The target is a DUF3293 domain-containing protein from Pseudomonadota.

Target sequence: MTLKVGLFSSALANLHKTFHVECSVFTTAFNPFSCVVDDDINIARQALLKQDLLEQGLIFIEGIGRHPSGNWPGEPSLLVLGVPLKAAKNLGTRYEQNAVIWNGLDAVPQLMLLR

Starting nanobody, numbered sequentially along the chain like the target: QVQLVESGGGLVQAGGSLRLSCAASGNIPNIYITGWYRQTPGSQRELVATIAQNRRSDAGNTNYVDSVKGRFTISGDNAKNTVYLQMSSLKPEDTAVYYCNLKGFSRRKPRSYEYWGQGTQVTVSS

Predicted complex (target, then binder):
Amino acid sequence: MTLKVGLFSSALANLHKTFHVECSVFTTAFNPFSCVVDDDINIARQALLKQDLLEQGLIFIEGIGRHPSGNWPGEPSLLVLGVPLKAAKNLGTRYEQNAVIWNGLDAVPQLMLLR
Amino acid sequence: QVQLVESGGGLVQAGGSLRLSCAASGNIPNIYITGWYRQTPGSQRELVATIAQNRRSDAGNTNYVDSVKGRFTISGDNAKNTVYLQMSSLKPEDTAVYYCNLKGFSRRKPRSYEYWGQGTQVTVSS
Repeated sequence: MTLKVGLFSSALANLHKTFHVECSVFTTAFNPFSCVVDDDINIARQALLKQDLLEQGLIFIEGIGRHPSGNWPGEPSLLVLGVPLKAAKNLGTRYEQNAVIWNGLDAVPQLMLLR
Repeated sequence: QVQLVESGGGLVQAGGSLRLSCAASGNIPNIYITGWYRQTPGSQRELVATIAQNRRSDAGNTNYVDSVKGRFTISGDNAKNTVYLQMSSLKPEDTAVYYCNLKGFSRRKPRSYEYWGQGTQVTVSS
């Protein structure tokens, strides 16, 4: 399944129905504020994010975040199910990200800038 | 500009317990990894345990080397900026200098940084 900002995804809509959720967020703990850091730091940050989600009882699916230009190798990312917009923004801010991709009822991924 | 101070080392009989503390001060990042390493003379420092922490969350992610699993517990106290290593069922082979290590992210270069404490001696007598 590939999620594209601004484009309806039937696969995403079906995923939401299957898990009985109305929303989701695609985010990562990698490369805080879009700054490349050492691999061991990124791996530890992602493990901490996963632990945080498990302790909250949230279900997530692993994926790869890629830039639209396509020249970047992508970064390990998580599709976290059932996260309302405010909580999604808080999660991205907690892990020092510039943006998250949030998916609502219409299953159209939205880029949410964090400030 | 992070300082790490280890404490809690000492002499203990085999089967005994010690709790090591690593107190951090200075510009501690919101997300950081604290590790305990140990070293015997003539050997490289070896990892013992790590904890990844976010200061704005209760979550912590811990890892242990196999030789200490079930005997050592790493934990954090965000209010005191302190990480503990609870060592139980100590064996003579646990005798070493124990070092605290902190890794974090900086918006300034270098983006990744690492700090070490001075070490604390743990001696386990048979």

All structures and outcomes are computed, not measured: each effect comes from comparing predicted interfaces.

## Mutant 1: S112D

The binder's S112, in CDR3, only grazes target V37 and D38. Swapping it for aspartate makes the modelled interaction much weaker, and the starting design remains the running best. No reliable pose emerges. A larger side chain may be hard to fit here, and a negative charge beside D38 could add repulsion.

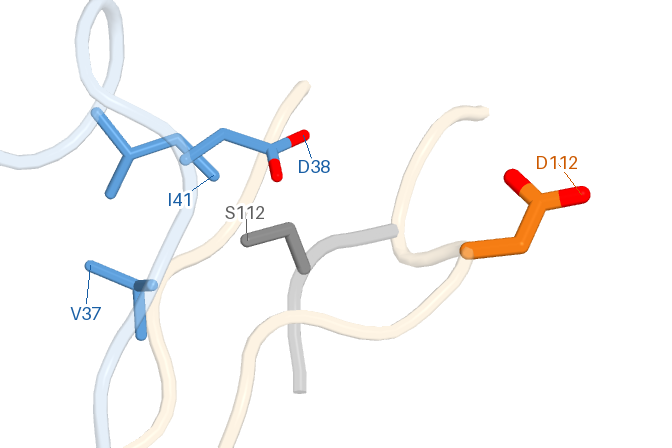
S112D overlaid on the earlier pose near target V37, D38 and I41, with the old side chain gray, the new one orange and target residues blue. These views use one predicted model apiece and draw its polar contacts as dashes; the text follows the consensus of the predictions, so the two can differ.

## Mutant 2: Y113M

The neighboring CDR3 residue, Y113, has no consistent contact with the target. With methionine in its place, the design ranks better and becomes the running best. M113 makes no lasting contact either, so the contacts do not explain the gain.

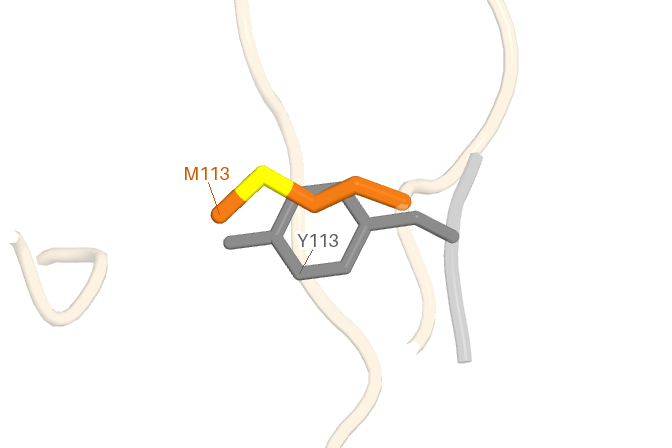
Y113M, with no target residue close enough to be drawn.

## Mutant 3: R111L

In the running best, R111 of CDR3 forms a salt bridge with target D38. Leucine here is predicted to impair binding severely and is dropped. The mutant has no dependable pose, plausibly because a hydrocarbon side chain cannot replace the positive charge facing this acidic stretch.

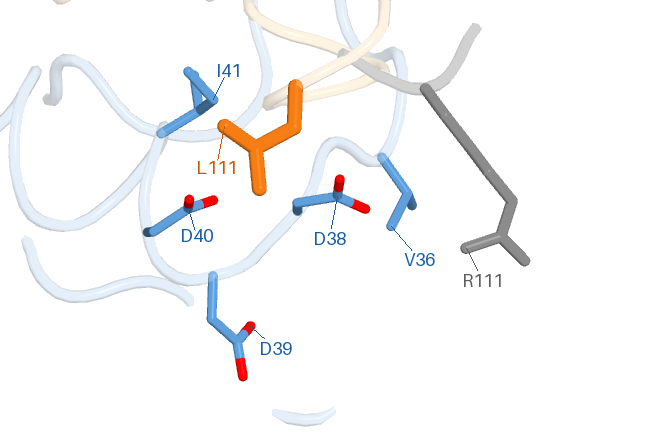
R111L overlaid on the earlier pose, with target V36, D38, D39, D40 and I41.

## Mutant 4: S112N

The binder's S112, now resting against target D38 and I41, is swapped for asparagine. This mutant ranks far worse and is set aside. As with aspartate, the pose is uncertain. Asparagine is similar in size but neutral, which suggests that bulk matters here even without a charge.

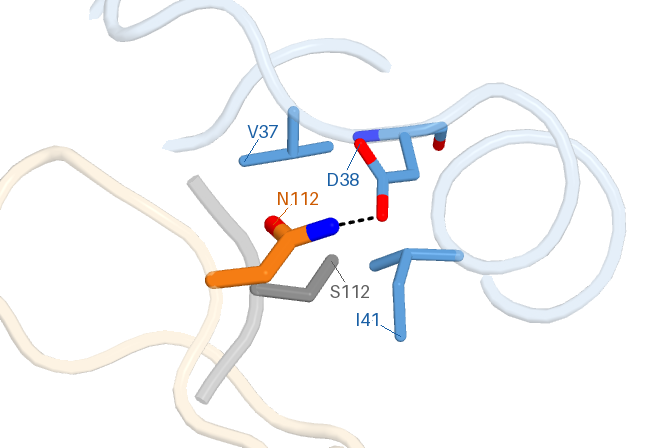
S112N beside target V37, D38 and I41.

## Mutant 5: P110R

P110 in CDR3 lightly brushes target C35, V36 and V37. On swapping it for arginine, the modelled interaction gets stronger, and the running best now carries Y113M/P110R. R110 packs against C35. Its long, flexible chain may reach that surface more easily than a proline ring, and its charge may suit the acidic region nearby.

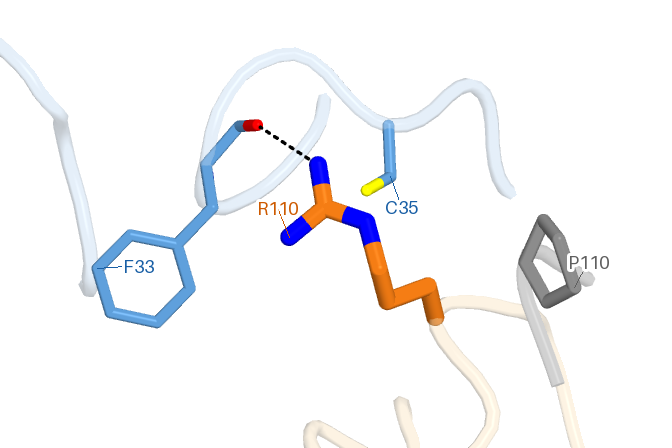
P110R with target F33 and C35.

## Mutant 6: G104Y

The binder's G104, in CDR3, just reaches target I41. A tyrosine at this position ranks far worse and is not kept. Y104 finds no stable partner, and although framework N61 gains contact with target A47, the binder's S112 loses a hydrogen bond to the backbone of target D38. The loop may need glycine's small size or backbone freedom to lie properly.

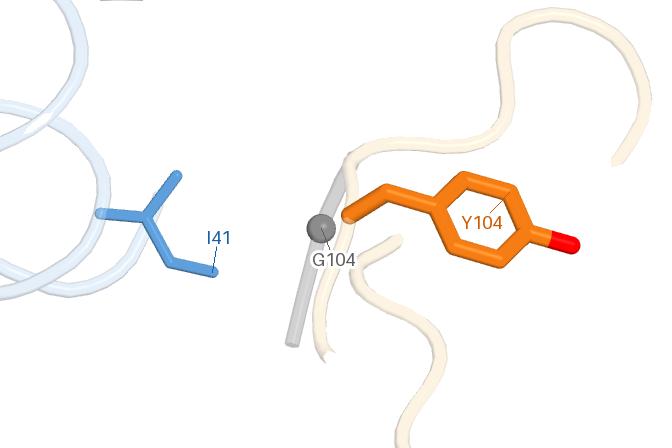
G104Y near target I41.

## Mutant 7: N54W

In CDR2, N54 sits at the fringe of target L48, R94 and Y95. With tryptophan there, the modelled interaction gets far weaker, so the running best stands. The pose shifts, W54 has no persistent contact, and the binder's A52 comes away from target L48. The double ring is probably too large for the site.

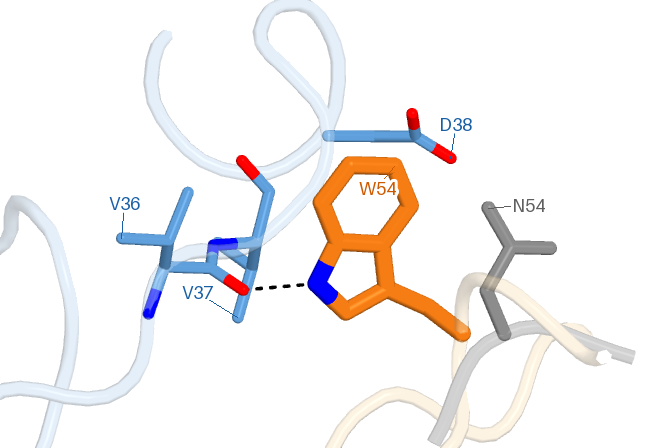
N54W, with the old binder overlaid on the new pose and target V36, V37 and D38 drawn.

## Mutant 8: F105I

F105 of CDR3 lies against target P32, F33, C35 and V37. Swapping it for isoleucine is predicted to impair binding greatly, and phenylalanine stays. I105 keeps P32 and V37 and picks up I41, but loses F33 and C35. Being hydrophobic seems insufficient: a short, branched side chain covers this loop less well than a flat ring.

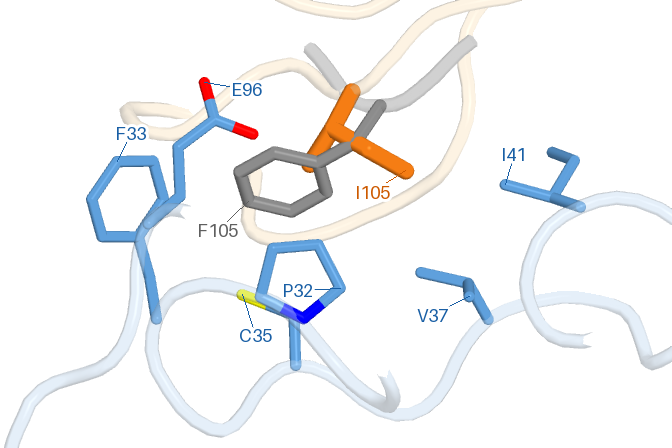
F105I among target P32, F33, C35, V37, I41 and E96.

## Mutant 9: A52N

The methyl group of A52, in CDR2, packs against target L48. The asparagine mutant ranks much worse and is discarded. It cannot be placed on the target with confidence, perhaps because a larger, polar amide is crowded against a leucine that offers it no hydrogen bond.

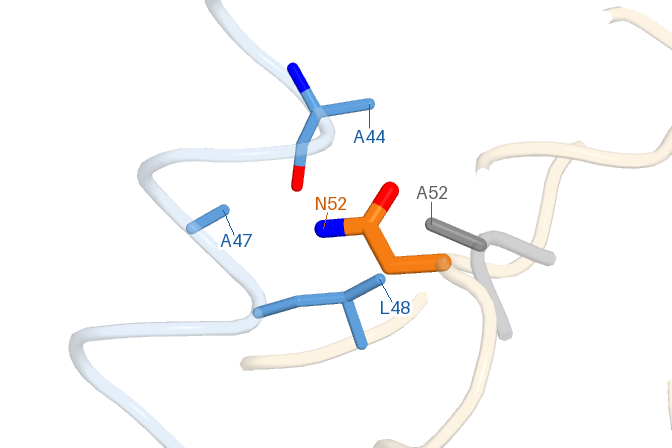
A52N overlaid on the earlier pose, with target A44, A47 and L48.

## Mutant 10: R110I

The binder's R110, which rests on target C35, is swapped for isoleucine. The modelled interaction weakens sharply, and arginine is retained. I110 still packs against C35, so that contact alone does not explain the difference. Arginine's advantage over both proline and isoleucine may lie in its charge or reach.

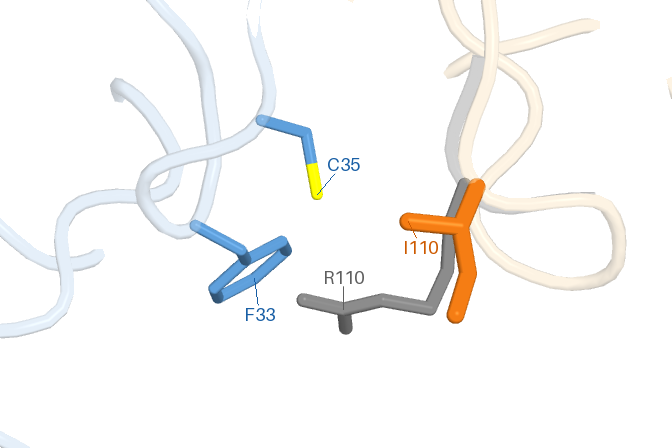
R110I with target F33 and C35.

## Mutant 11: N54H

Histidine replaces CDR2's N54, which has only a marginal hold on target L48, R94 and Y95. The swap is predicted to improve binding, making Y113M/P110R/N54H the running best.

H54 packs against L48, R94 and Y95 and hydrogen-bonds to target D52, R94 and Y95. The binder's N61 gains contact with target A47 and L48, while its A52 loses L48. Histidine's compact ring can both donate and accept hydrogen bonds, so it likely fills a partly polar site that asparagine barely reaches and tryptophan overfills.

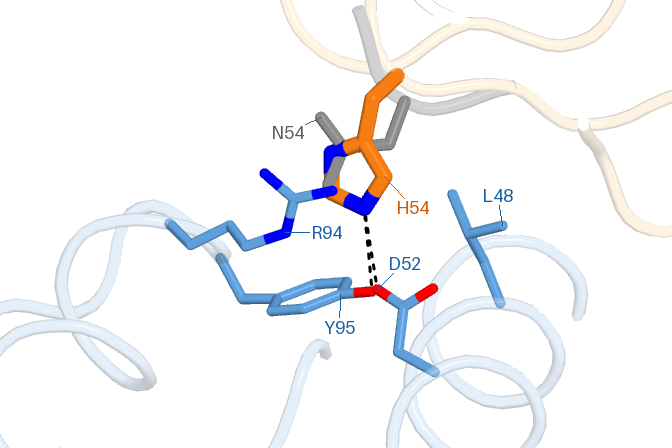
N54H with target L48, D52, R94 and Y95.

## Mutant 12: F105I

With H54 in place, the binder's F105 still covers target P32, F33, C35 and V37. The isoleucine swap ranks worse in this background too, though less drastically, and is left out. I105 again trades F33 and C35 for I41. The repeat supports the inference that this patch prefers a broad aromatic face.

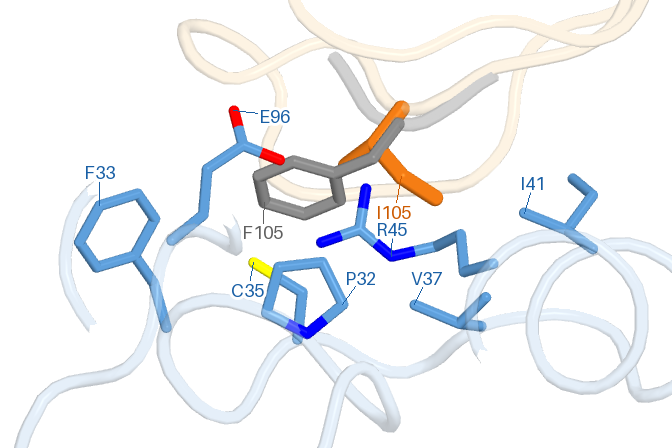
F105I among target P32, F33, C35, V37, I41, R45 and E96.

## Mutant 13: R107Q

R107 in CDR3 leans on target F33. Glutamine leaves the modelled interaction essentially unchanged, and the running best keeps arginine. Q107 also packs against F33, suggesting that this contact depends more on the side chain's aliphatic stem than on a positive charge.

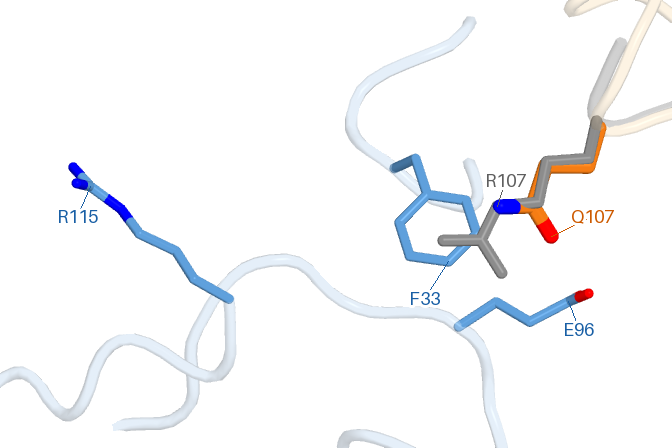
R107Q with target F33, E96 and R115.

## Mutant 14: I31F

I31, in CDR1, nestles against target R45 and Y95. A swap to phenylalanine is predicted to impair binding badly and is not carried forward. No trustworthy pose is found. The longer, rigid ring may not fit the space that isoleucine occupies between these residues.

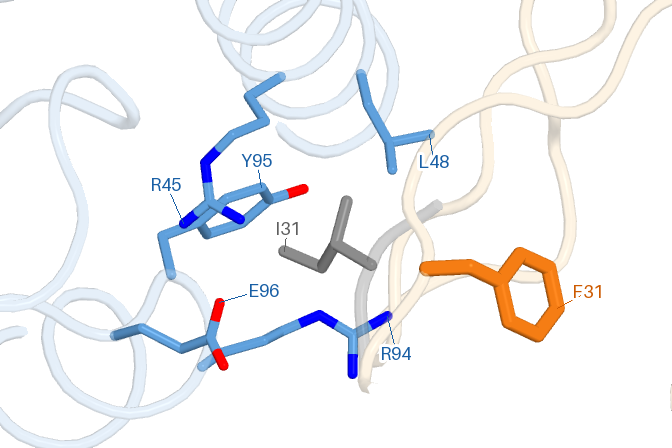
I31F overlaid on the earlier pose, with target R45, L48, R94, Y95 and E96.

## Mutant 15: S112G

In the running best, S112 of CDR3 hydrogen-bonds to the backbone of target D38. The glycine mutant ranks about the same, so serine stays. G112 lacks that bond and only skims target V37 and I41. Taken with the aspartate and asparagine mutants, this suggests that smallness matters more here than the hydrogen bond.

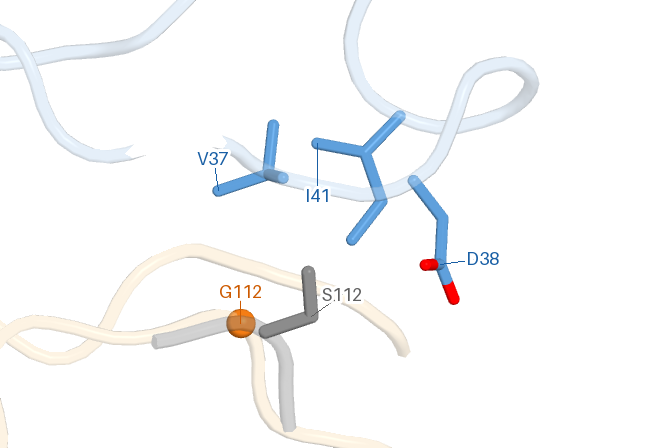
S112G beside target V37, D38 and I41.

## Mutant 16: H54P

The binder's H54 packs against target L48, R94 and Y95 and hydrogen-bonds to D52, R94 and Y95. With proline instead, the modelled interaction becomes much weaker, and histidine is kept. The mutant has no convincing pose. Proline cannot supply those side-chain hydrogen bonds, and its constrained backbone may also distort CDR2.

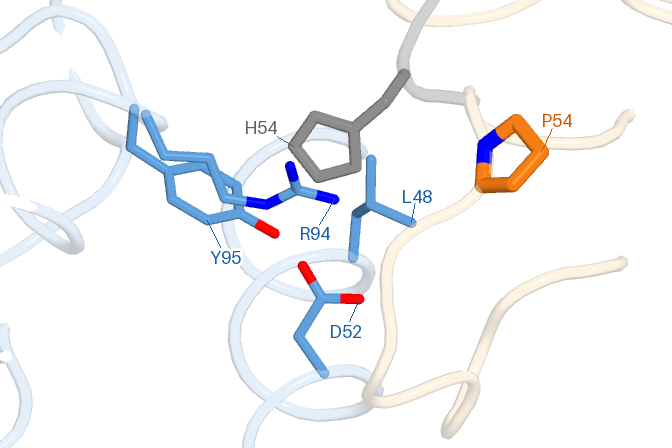
H54P overlaid on the earlier pose, with target L48, D52, R94 and Y95.

## What the target wants

The best design overall carries Y113M/P110R/N54H. It ranks far better than the start, and its interface is predicted with confidence.

Final sequence: QVQLVESGGGLVQAGGSLRLSCAASGNIPNIYITGWYRQTPGSQRELVATIAQHRRSDAGNTNYVDSVKGRFTISGDNAKNTVYLQMSSLKPEDTAVYYCNLKGFSRRKRRSMEYWGQGTQVTVSS

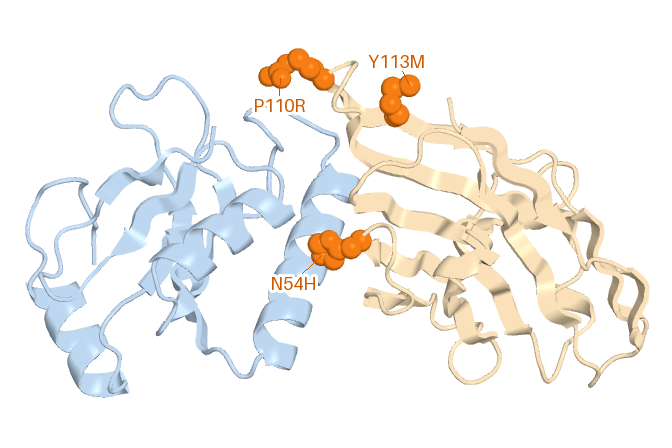
The final complex, with the target pale blue, the binder pale orange and the side chains that differ from the start as orange spheres.

On the target's helices, the predictions favor histidine at binder position 54, where it combines packing with hydrogen bonds around target L48, D52, R94 and Y95. They also favor keeping the binder's I31 against target R45 and Y95, and a small alanine at binder position 52. Other contacts in the final model go untested: binder I33 rests on target I41 and A44, binder K103 forms a salt bridge with target D40, and binder G60 and N61 hydrogen-bond to target Q51.

Along the target loop from P32 to D38, the predictions favor a CDR3 with an aromatic ring at 105, arginine at 110 and 111, glycine at 104, and serine or glycine at 112. Position 107 accepts arginine or glutamine, and methionine is preferred to tyrosine at 113 for no evident reason.

The swaps to avoid in the binder are those that add bulk at 31, 52, 104 or 112, put tryptophan or proline at 54, trade the ring at 105 for a branched chain, or replace the arginine at 110 or 111 with a hydrophobic residue.